# Fitting a minibinder to YehT

A leucine in one of the helices of YehT, a bacterial transcriptional regulatory protein, sits where two helices of an 87-residue minibinder meet the target. Around it lies a largely hydrophobic surface, and nearby a target strand pairs with the binder's first strand.

The target sequence: MKTWKTVIIDDEQLARQRLKRLLKPFDEFEIIGEAANGADGLEQIELLKPELIFLDIEMPVLNGFEMLSRLQHQPKVIFTTAYDQYAIKAFEEDSIDYLLKPIETERLEKTVKKLHLTMQQPAPSLPIEALMKQLMVKKEIKTLTVKIGDKILLIKLDDIIYIEAEDKYVFLHTADGKKHLTDFTISGLEEKLPERFARIHRSTLINTDCIKEIRRGFNGALVFMMNNVAGSKLTSSRSNGEVLRERFDI

The starting binder: SNITYYSGGKKITRRQHEFFVSLLLEAEKEWNRLMRRVENGDDLDEIIKETDDFIKYLERKGRKDDFILLIIAFFRALKKYAERKKQ

Predicted complex (target, then binder):
């Protein structure tokens, strides 16, 4: 039986180990190499000349995509990815170029059957669905929940001017001049909130839609004048100032 | 707005997202055209040249852009396929 010389490329060792276990019952795969990044992947592919690779699409994009762009040897590529939020055909069993994590044995069995057909006919395919998944659209939340005793307040994000930690407490400062205590950390809110909420300081997020003007502060810091009635004035850290100048093209 | 756009794991603007979607659809159309020509037994030298021309077109759109580089990699695979068919 002919085997397919295979390289697994994923930045997570546990993910590579799991895939190797899942592939083991299939006689078709001969794992001849592994890589944790695109640079190692490029070297492995050009050295080992695999017929097939599994490539993690969530691996740091520059490394994986730069690797693919530089390849002289062109193996069959199967992308692996975590579940995304689109309702797309990727979970449909017809896609050969795309495997949704966690990879299940039943799905892999179907992939192997299709690989038998594809590897006999070594024509390339353009995996339009997998490529379109790279272009995610995420609808952000519109409100943030604040709990006060048995009450639940829904604070519209558009009404939040800035968010600031004072000691161990994090407050949402709203356009009406009130501040609301939240259980979220600044870091947790940075991850949860849409991009228009920018971190300017370890203790501070601002709603960039609410900036009136930006001034230079000390040693590369920026001073944000907010458009609320109080005229709030918020100073960035020095380290965040560089990122923020690039973001605002200043 | 409350909509965030991504390419891979990287946040991008709405304009960049629209541009990439449009470019991918254009690439799909060109891919299907070129592959049909290979399957029909058309002139492989012409197909290779046209594939190269499309790669150069994509490079002009943004050769440092990870998403565009990924599309280019697939068209390089098409080129190699056509070259193998010549042998």
């Amino acid at each position: 039986m002919k085997t397919w010389k295979t390289v697994i490329i994923d930045d997570e060792q546990l993910a590579r180990q799991r895939l190797k276990r899942l592939l083991k019952p299939f006689d078709e795969f001969e794992i001849i190499g592994e890589a944790a990044n695109g640079a190692d992947g490029l070297e492995q592919i050009e050295l080992l000349k695999p017929e097939l690779i599994f490539l993690d699409i969530e691996m740091p994009v520059l490394n994986g995509f730069e690797m693919l762009s530089r390849l002289q040897h062109q193996p069959k590529v199967i992308f692996t990815t975590a579940y995304d939020q689109y309702a797309i055909k990727a979970f449909e069993e017809d896609s050969i170029d795309y495997l949704l994590k966690p990879i299940e044995t039943e799905r892999l069995e179907k992939t192997v059957k299709k690989l038998h057909l594809t590897m006999q006919q070594p024509a390339p395919s353009l995996p339009i669905e997998a490529l379109m998944k790279q272009l995610m659209v995420k609808k952000e939340i519109k409100t943030l929940t604040v709990k006060i005793g048995d009450k639940i307040l829904l604070i519209k994000l558009d009404d939040i001017i800035y968010i600031e930690a004072e000691d161990k407490y994090v407050f949402l400062h709203t356009a009406d001049g009130k501040k609301h205590l939240t259980d979220f950390t600044i870091s947790g809110l940075e991850e949860k909130l849409p991009e228009r909420f920018a971190r300017i300081h370890r203790s501070t997020l601002i709603n960039t839609d609410c900036i009136k003007e930006i001034r230079r502060g000390f040693n590369g810091a920026l001073v944000f004048m907010m458009n609320n009635v109080a005229g709030s004035k918020l100073t960035s850290s020095r380290s965040n100032g560089e990122v923020l100048r690039e973001r605002f093209d200043i | 707005s409350n909509i965030t756009y991504y390419s891979g794991g990287k946040k991008i603007t709405r304009r960049q997202h629209e541009f990439f979607v449009s470019l991918l659809l254009e690439a799909e159309k060109e891919w299907n055209r070129l592959m049909r020509r290979v399957e029909n037994g058309d002139d492989l030298d012409e197909i290779i040249k046209e594939t190269d021309d499309f790669i150069k077109y994509l490079e002009r759109k943004g050769r440092k852009d990870d998403f565009i580089l990924l599309i280019i990699a697939f068209f390089r695979a098409l080129k190699k396929y056509a070259e193998r068919k010549k042998q």

That leucine is the target's Leu131. All structures and binding changes here are computed predictions, not experimental observations. Each mutant of the binder is built from and compared with the reference, the best design so far, and its mutations carry forward only if it becomes the new reference.

## Phe20Tyr + Phe67Tyr + Arg84Gln

Phe20 in helix 1 touches the target's Leu135. In helix 3, Phe67 meets target Leu131, Gln134 and Leu135, while Arg84 hydrogen-bonds to the backbone of target Pro122. These mutations make predicted binding essentially no different.

Both tyrosines still touch Leu135, and Tyr67 bonds to Leu131's backbone. Gln84 loses its hold, but binder Lys80 reaches the backbone of target Gln72, so gains may offset losses.

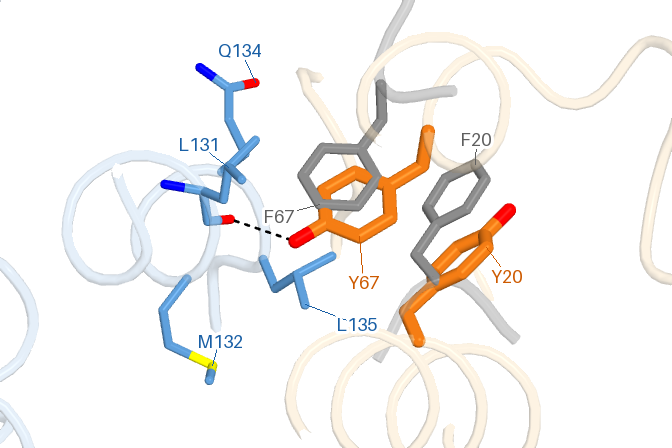
Phe67Tyr and Phe20Tyr near target Leu131 and Leu135, with old side chains gray, new ones orange and target residues blue. Here and below, any dashes link polar atoms that lie close in one sampled model; the text counts only contacts that most of the models share.

## Glu28Asp + Phe74Val

Glu28 in helix 1 rests on target Ile128, and Phe74 in helix 3 on target Phe79, Leu126, Pro127 and Leu131. After these mutations, the predicted affinity is lower.

No reliable bound structure emerges. Both side chains shrink and may fall short of their partners.

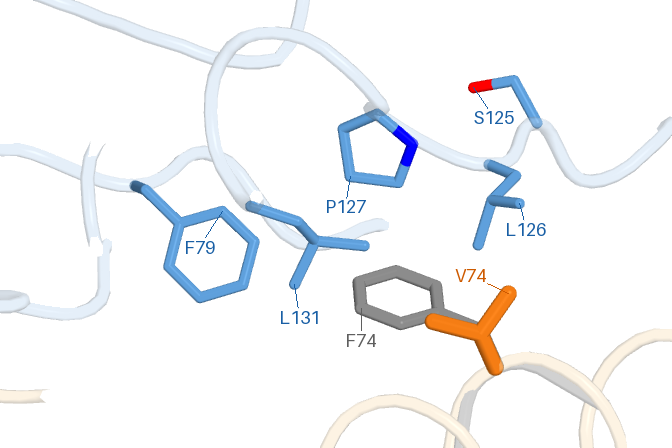
Phe74Val overlaid on the reference pose, near target Phe79, Leu126 and Leu131.

## Leu24Tyr + Leu70Trp

Leu24 in helix 1 contacts target Ile128, Leu131 and Met132, and Leu70 in helix 3 contacts target Phe65, Phe79 and Leu131. The pair is predicted to yield a looser binder.

The bound arrangement is uncertain, though two bulky rings could crowd the space around Leu131.

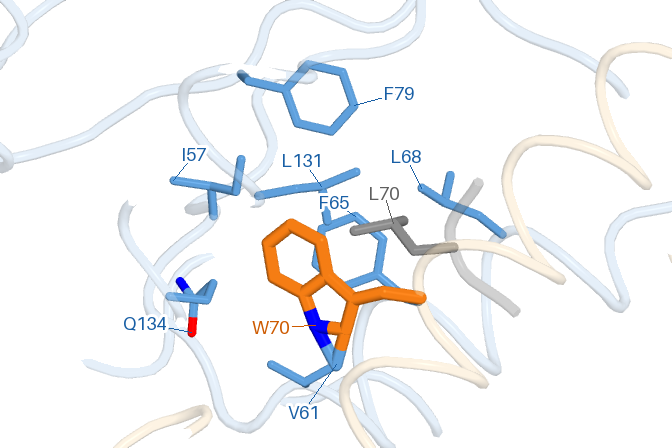
Leu70Trp among target Phe65, Leu68, Phe79 and Leu131.

## Ile3Glu + Ala77Arg

Ile3 in strand 1 only grazes target Val137 through Glu140, and Ala77 in helix 3 skims target Gln74 and Pro124. In this mutant, the modelled interaction is strengthened, and it becomes the reference.

Glu3 settles against Val137, Arg77 hydrogen-bonds to the backbone of target Pro75, and binder Leu70 and Phe74 pick up target Phe91. Arginine's reach plausibly helps, but either mutation could be responsible.

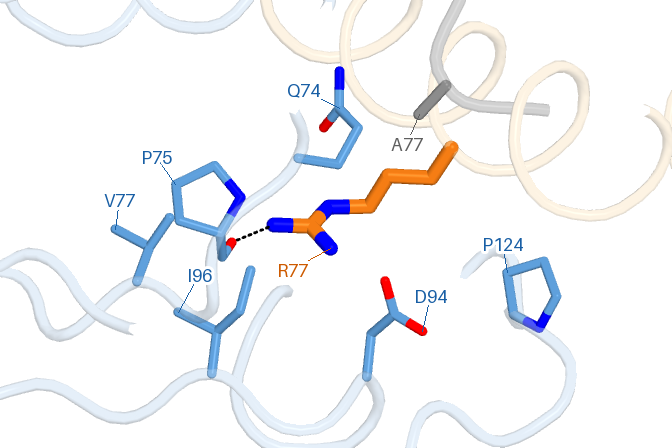
Ala77Arg beside target Gln74, Pro75 and Asp94.

## Glu3Ala + Asp66Leu + Arg76Ala

Glu3 leans on target Val137. In helix 3, Asp66 hydrogen-bonds to target Asn63 and touches Phe65, while Arg76 bonds to the backbone of target Ser69. The computed verdict on this trio is unfavorable.

The complex cannot be modelled with confidence. The new side chains cannot make those hydrogen bonds, which may explain the loss.

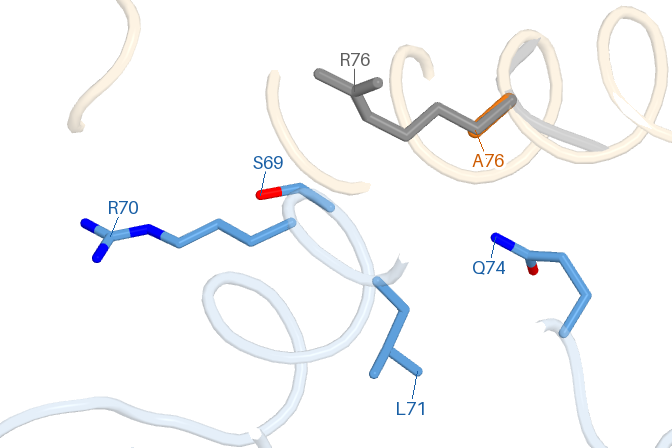
Arg76Ala overlaid on the reference pose, near target Ser69 and Arg70.

## Leu69Lys + Lys80Met

Along helix 3, Leu69 lies against target Glu66 and Ser69, and Lys80 against target Gln74. The prediction flags probably no change in affinity.

Lys69 has no lasting partner and Met80 makes only glancing contact. Binder Arg77 gains a hydrogen bond to Gln74, perhaps helping to offset contacts lost by binder Asp66 and Leu70.

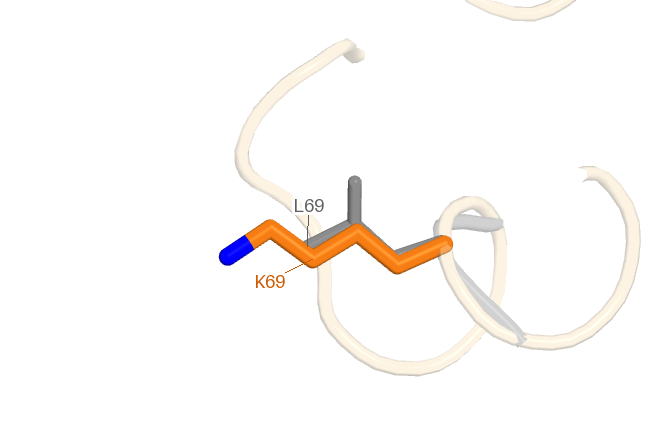
Leu69Lys, with the old binder overlaid on the new pose and no target residue near enough to draw.

## Glu28Val + Leu69Lys + Arg77Ser

Glu28 touches target Ile128, Leu69 touches target Glu66 and Ser69, and Arg77 holds the backbone of target Pro75. The combination makes predicted binding weaker.

There is no trustworthy pose to inspect. Since Leu69Lys is tolerated in the previous mutant, suspicion falls on the other two, and serine is probably too short to reach Pro75.

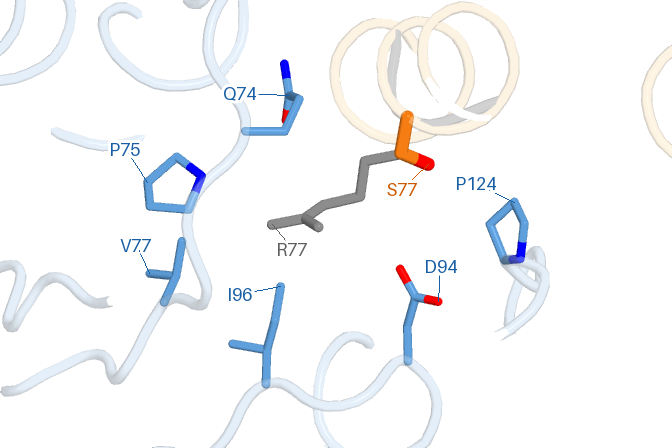
Arg77Ser overlaid on the reference pose, near target Gln74 and Pro75.

## Tyr5Phe + Leu70Asn

Tyr5 in strand 1 covers target Val137, and Leu70 sits among target Phe65, Ala87, Phe91 and Leu131. After both mutations, the expected affinity is about the same.

Phe5 keeps Val137. Asn70 keeps Phe65 and hydrogen-bonds to target Gln134, suggesting that a small polar group can manage here if it finds a partner.

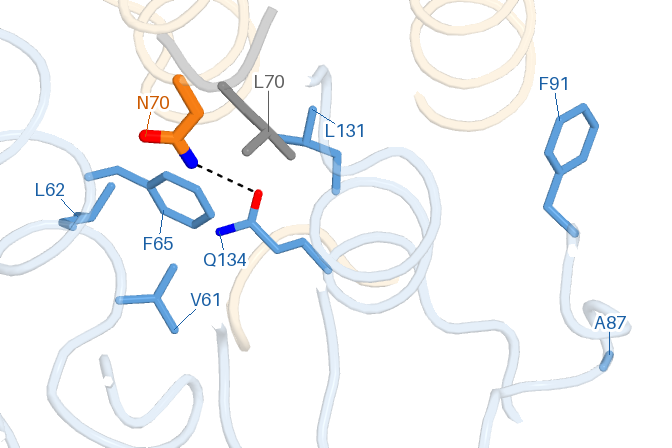
Leu70Asn among target Phe65, Phe91, Leu131 and Gln134.

## Phe20Tyr

Phe20, resting on target Leu135, now changes alone. The added hydroxyl is predicted to yield a looser binder.

Tyr20 still touches Leu135, so local contacts do not explain the result. Farther away, binder Leu70 and Phe74 lose target Phe91. In the first mutant, the different background may mask this cost.

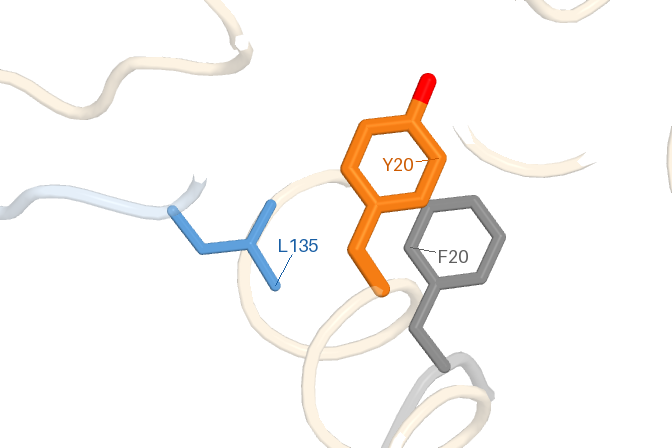
Phe20Tyr next to target Leu135.

## Lys64Gly

Lys64 lies in a binder loop and has no consistent target contact. In the glycine mutant, the modelled interaction is preserved.

Gly64 also stays clear of the target, while binder Val21 gains target Leu135. The lysine seems to contribute little in this reference.

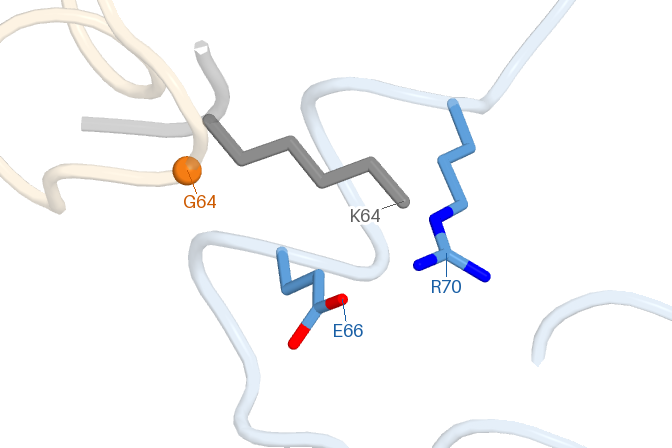
Lys64Gly near target Glu66 and Arg70.

## Ser7Ala + Phe74Tyr

Ser7 in strand 1 brushes target Gln134 and Leu135, and Phe74 contacts target Phe91, Leu126 and Pro127. The predicted verdict is neutral.

Ala7 stays peripheral, and Tyr74 keeps Leu126 and Pro127 but loses Phe91. Set beside the valine mutant, this hints that a ring matters at position 74.

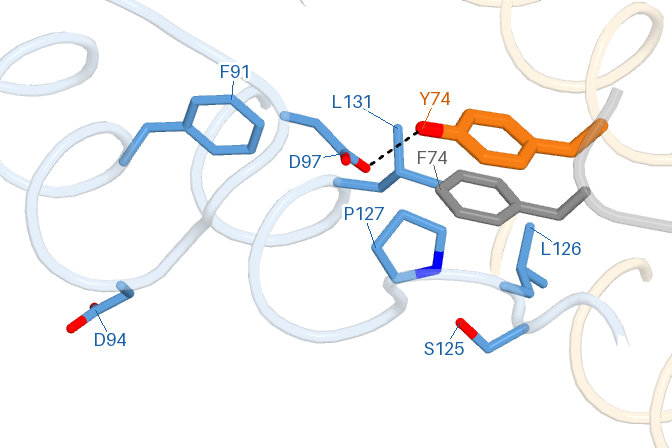
Phe74Tyr near target Phe91, Leu126 and Pro127.

## Asp66Leu

Asp66, which bonds to target Asn63 and touches Phe65, is mutated by itself. The prediction flags a possible affinity loss.

Leu66 loses the bond and hardly reaches Phe65. Binder Arg77 also lets go of target Pro75 and approaches the like-charged target Lys76. Position 66 appears to suit a polar side chain, although other mutants lose the Asn63 bond without penalty.

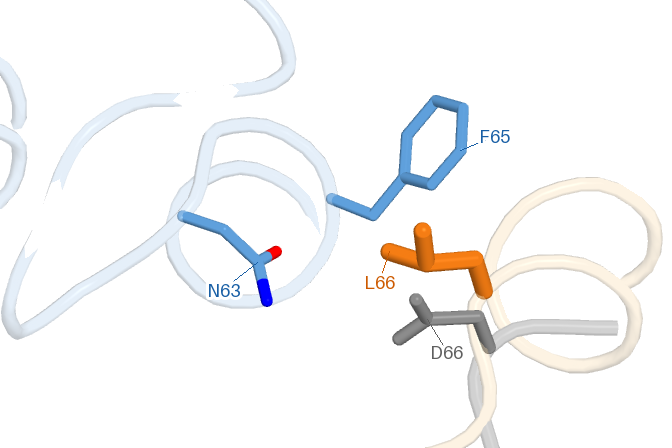
Asp66Leu beside target Asn63 and Phe65.

## Gly8Leu + Leu24Phe + Arg76Val

Gly8, in a loop, pairs backbone to backbone with target Gln134. Leu24 meets target Ile128, Leu131 and Met132, and Arg76 bonds to target Ser69. These mutations make predicted binding stronger, giving a new reference.

Leu8 keeps the backbone bond and adds packing against target Phe65 and Gln134. Phe24 retains its predecessor's partners, while Val76 loses the hydrogen bond. Extra hydrophobic contact at 8 or 24 is the likely benefit, though neither is tested alone.

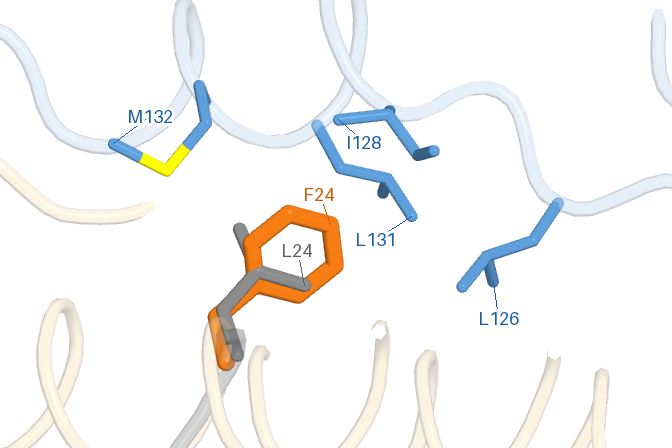
Leu24Phe against target Ile128, Leu131 and Met132.

## Phe24Leu + Leu70Arg + Tyr81Gln

Phe24 covers target Ile128, Leu131 and Met132, and Leu70 touches target Phe65, Phe91 and Leu131. Tyr81 in helix 3 lies on target Ala123 and Pro124. After these mutations, the predicted affinity is far lower.

No dependable pose results. Placing arginine's charge among hydrophobic residues is a plausible cause, perhaps compounded by removing two rings.

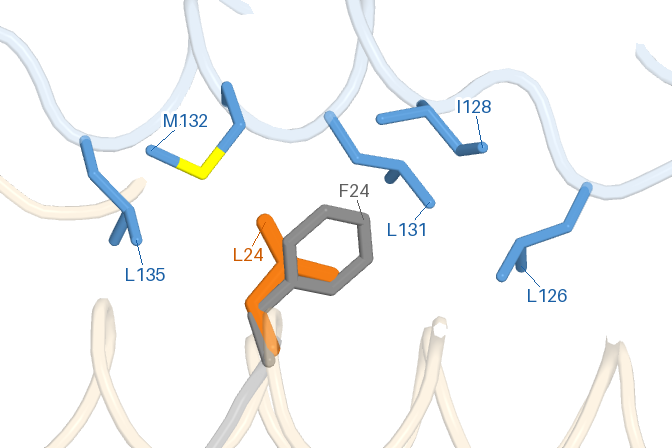
Phe24Leu overlaid on the reference pose, near target Ile128, Leu131 and Met132.

## Ser1Gln + Ala73Ser

Ser1, at the binder's tip, has no stable partner in this reference, and Ala73 in helix 3 touches target Leu68. The pair is predicted to yield a binder on a par with the reference.

Gln1 only skims target Lys142, and Ser73 keeps Leu68, probably because serine is nearly as small as alanine.

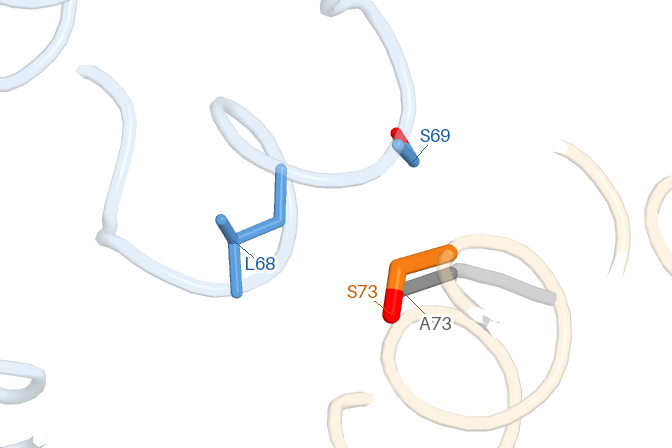
Ala73Ser beside target Leu68 and Ser69.

## Val76Arg

Val76 makes faint contact with target Ser69, Leu71 and Gln74. With arginine restored, the modelled interaction is strengthened, and this mutant becomes the reference.

Arg76 again bonds to Ser69's backbone and lies along target Ser69 and Arg70, though binder Lys80 loses target Gln72. A long hydrogen-bond donor seems to fit here, suggesting that the earlier triple mutant gains despite its valine.

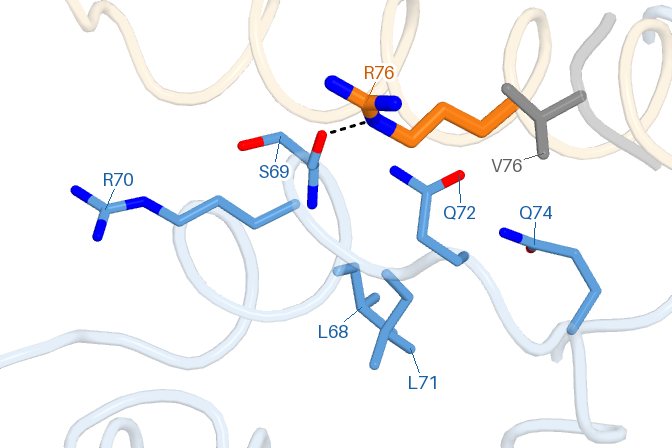
Val76Arg alongside target Ser69, Arg70 and Leu71.

## Phe20Leu + Lys80Ala

Phe20 contacts target Leu135, and Lys80 contacts target Gln74. The computed verdict is favorable, and both mutations are kept.

The smaller side chains hold the same partners, and binder Ile71 now reaches target Leu131. The helices may seat more closely, but the contacts do not reveal which mutation helps.

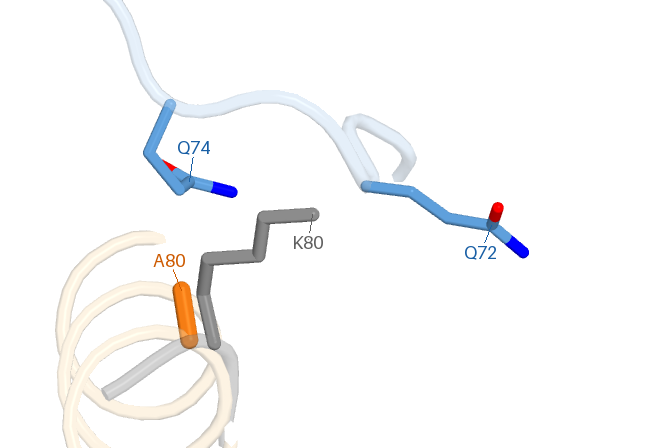
Lys80Ala near target Gln72 and Gln74.

## The resulting design

This last mutant is the best overall, with predicted binding far better than the start's. It carries Ile3Glu + Gly8Leu + Phe20Leu + Leu24Phe + Ala77Arg + Lys80Ala.

Its sequence: SNETYYSLGKKITRRQHEFLVSLFLEAEKEWNRLMRRVENGDDLDEIIKETDDFIKYLERKGRKDDFILLIIAFFRRLKAYAERKKQ

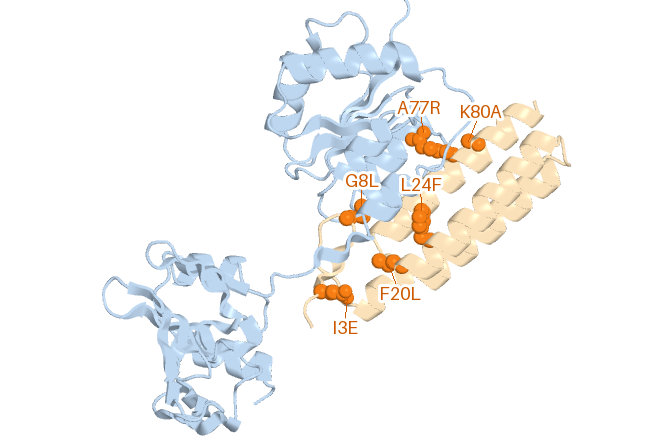
The final complex, with the target pale blue, the binder pale orange and side chains that differ from the start as orange spheres.

## What YehT wants from a binder

The predictions favor a hydrophobic center. Binder Leu20, Phe24, Phe67, Leu70 and Phe74 cover the target from Leu126 to Leu135, and binder Leu8 reaches target Phe65. Beside them, the binder's strand pairs with target Met136 through Glu140, and the rings of binder Trp31 and Tyr81 meet target Pro124.

At the rim, they favor polar side chains: aspartate at binder position 66, and arginines at 76 and 77 that reach the target's backbone. Single mutants support Asp66 and Arg76, while the case for Arg77 rests on combinations.

They disfavor tyrosine at 20, leucine at 66 and valine at 76. With less certainty, because those mutations come in groups, they also argue against shortening Glu28, removing the ring at 74, or putting tryptophan or arginine at 70.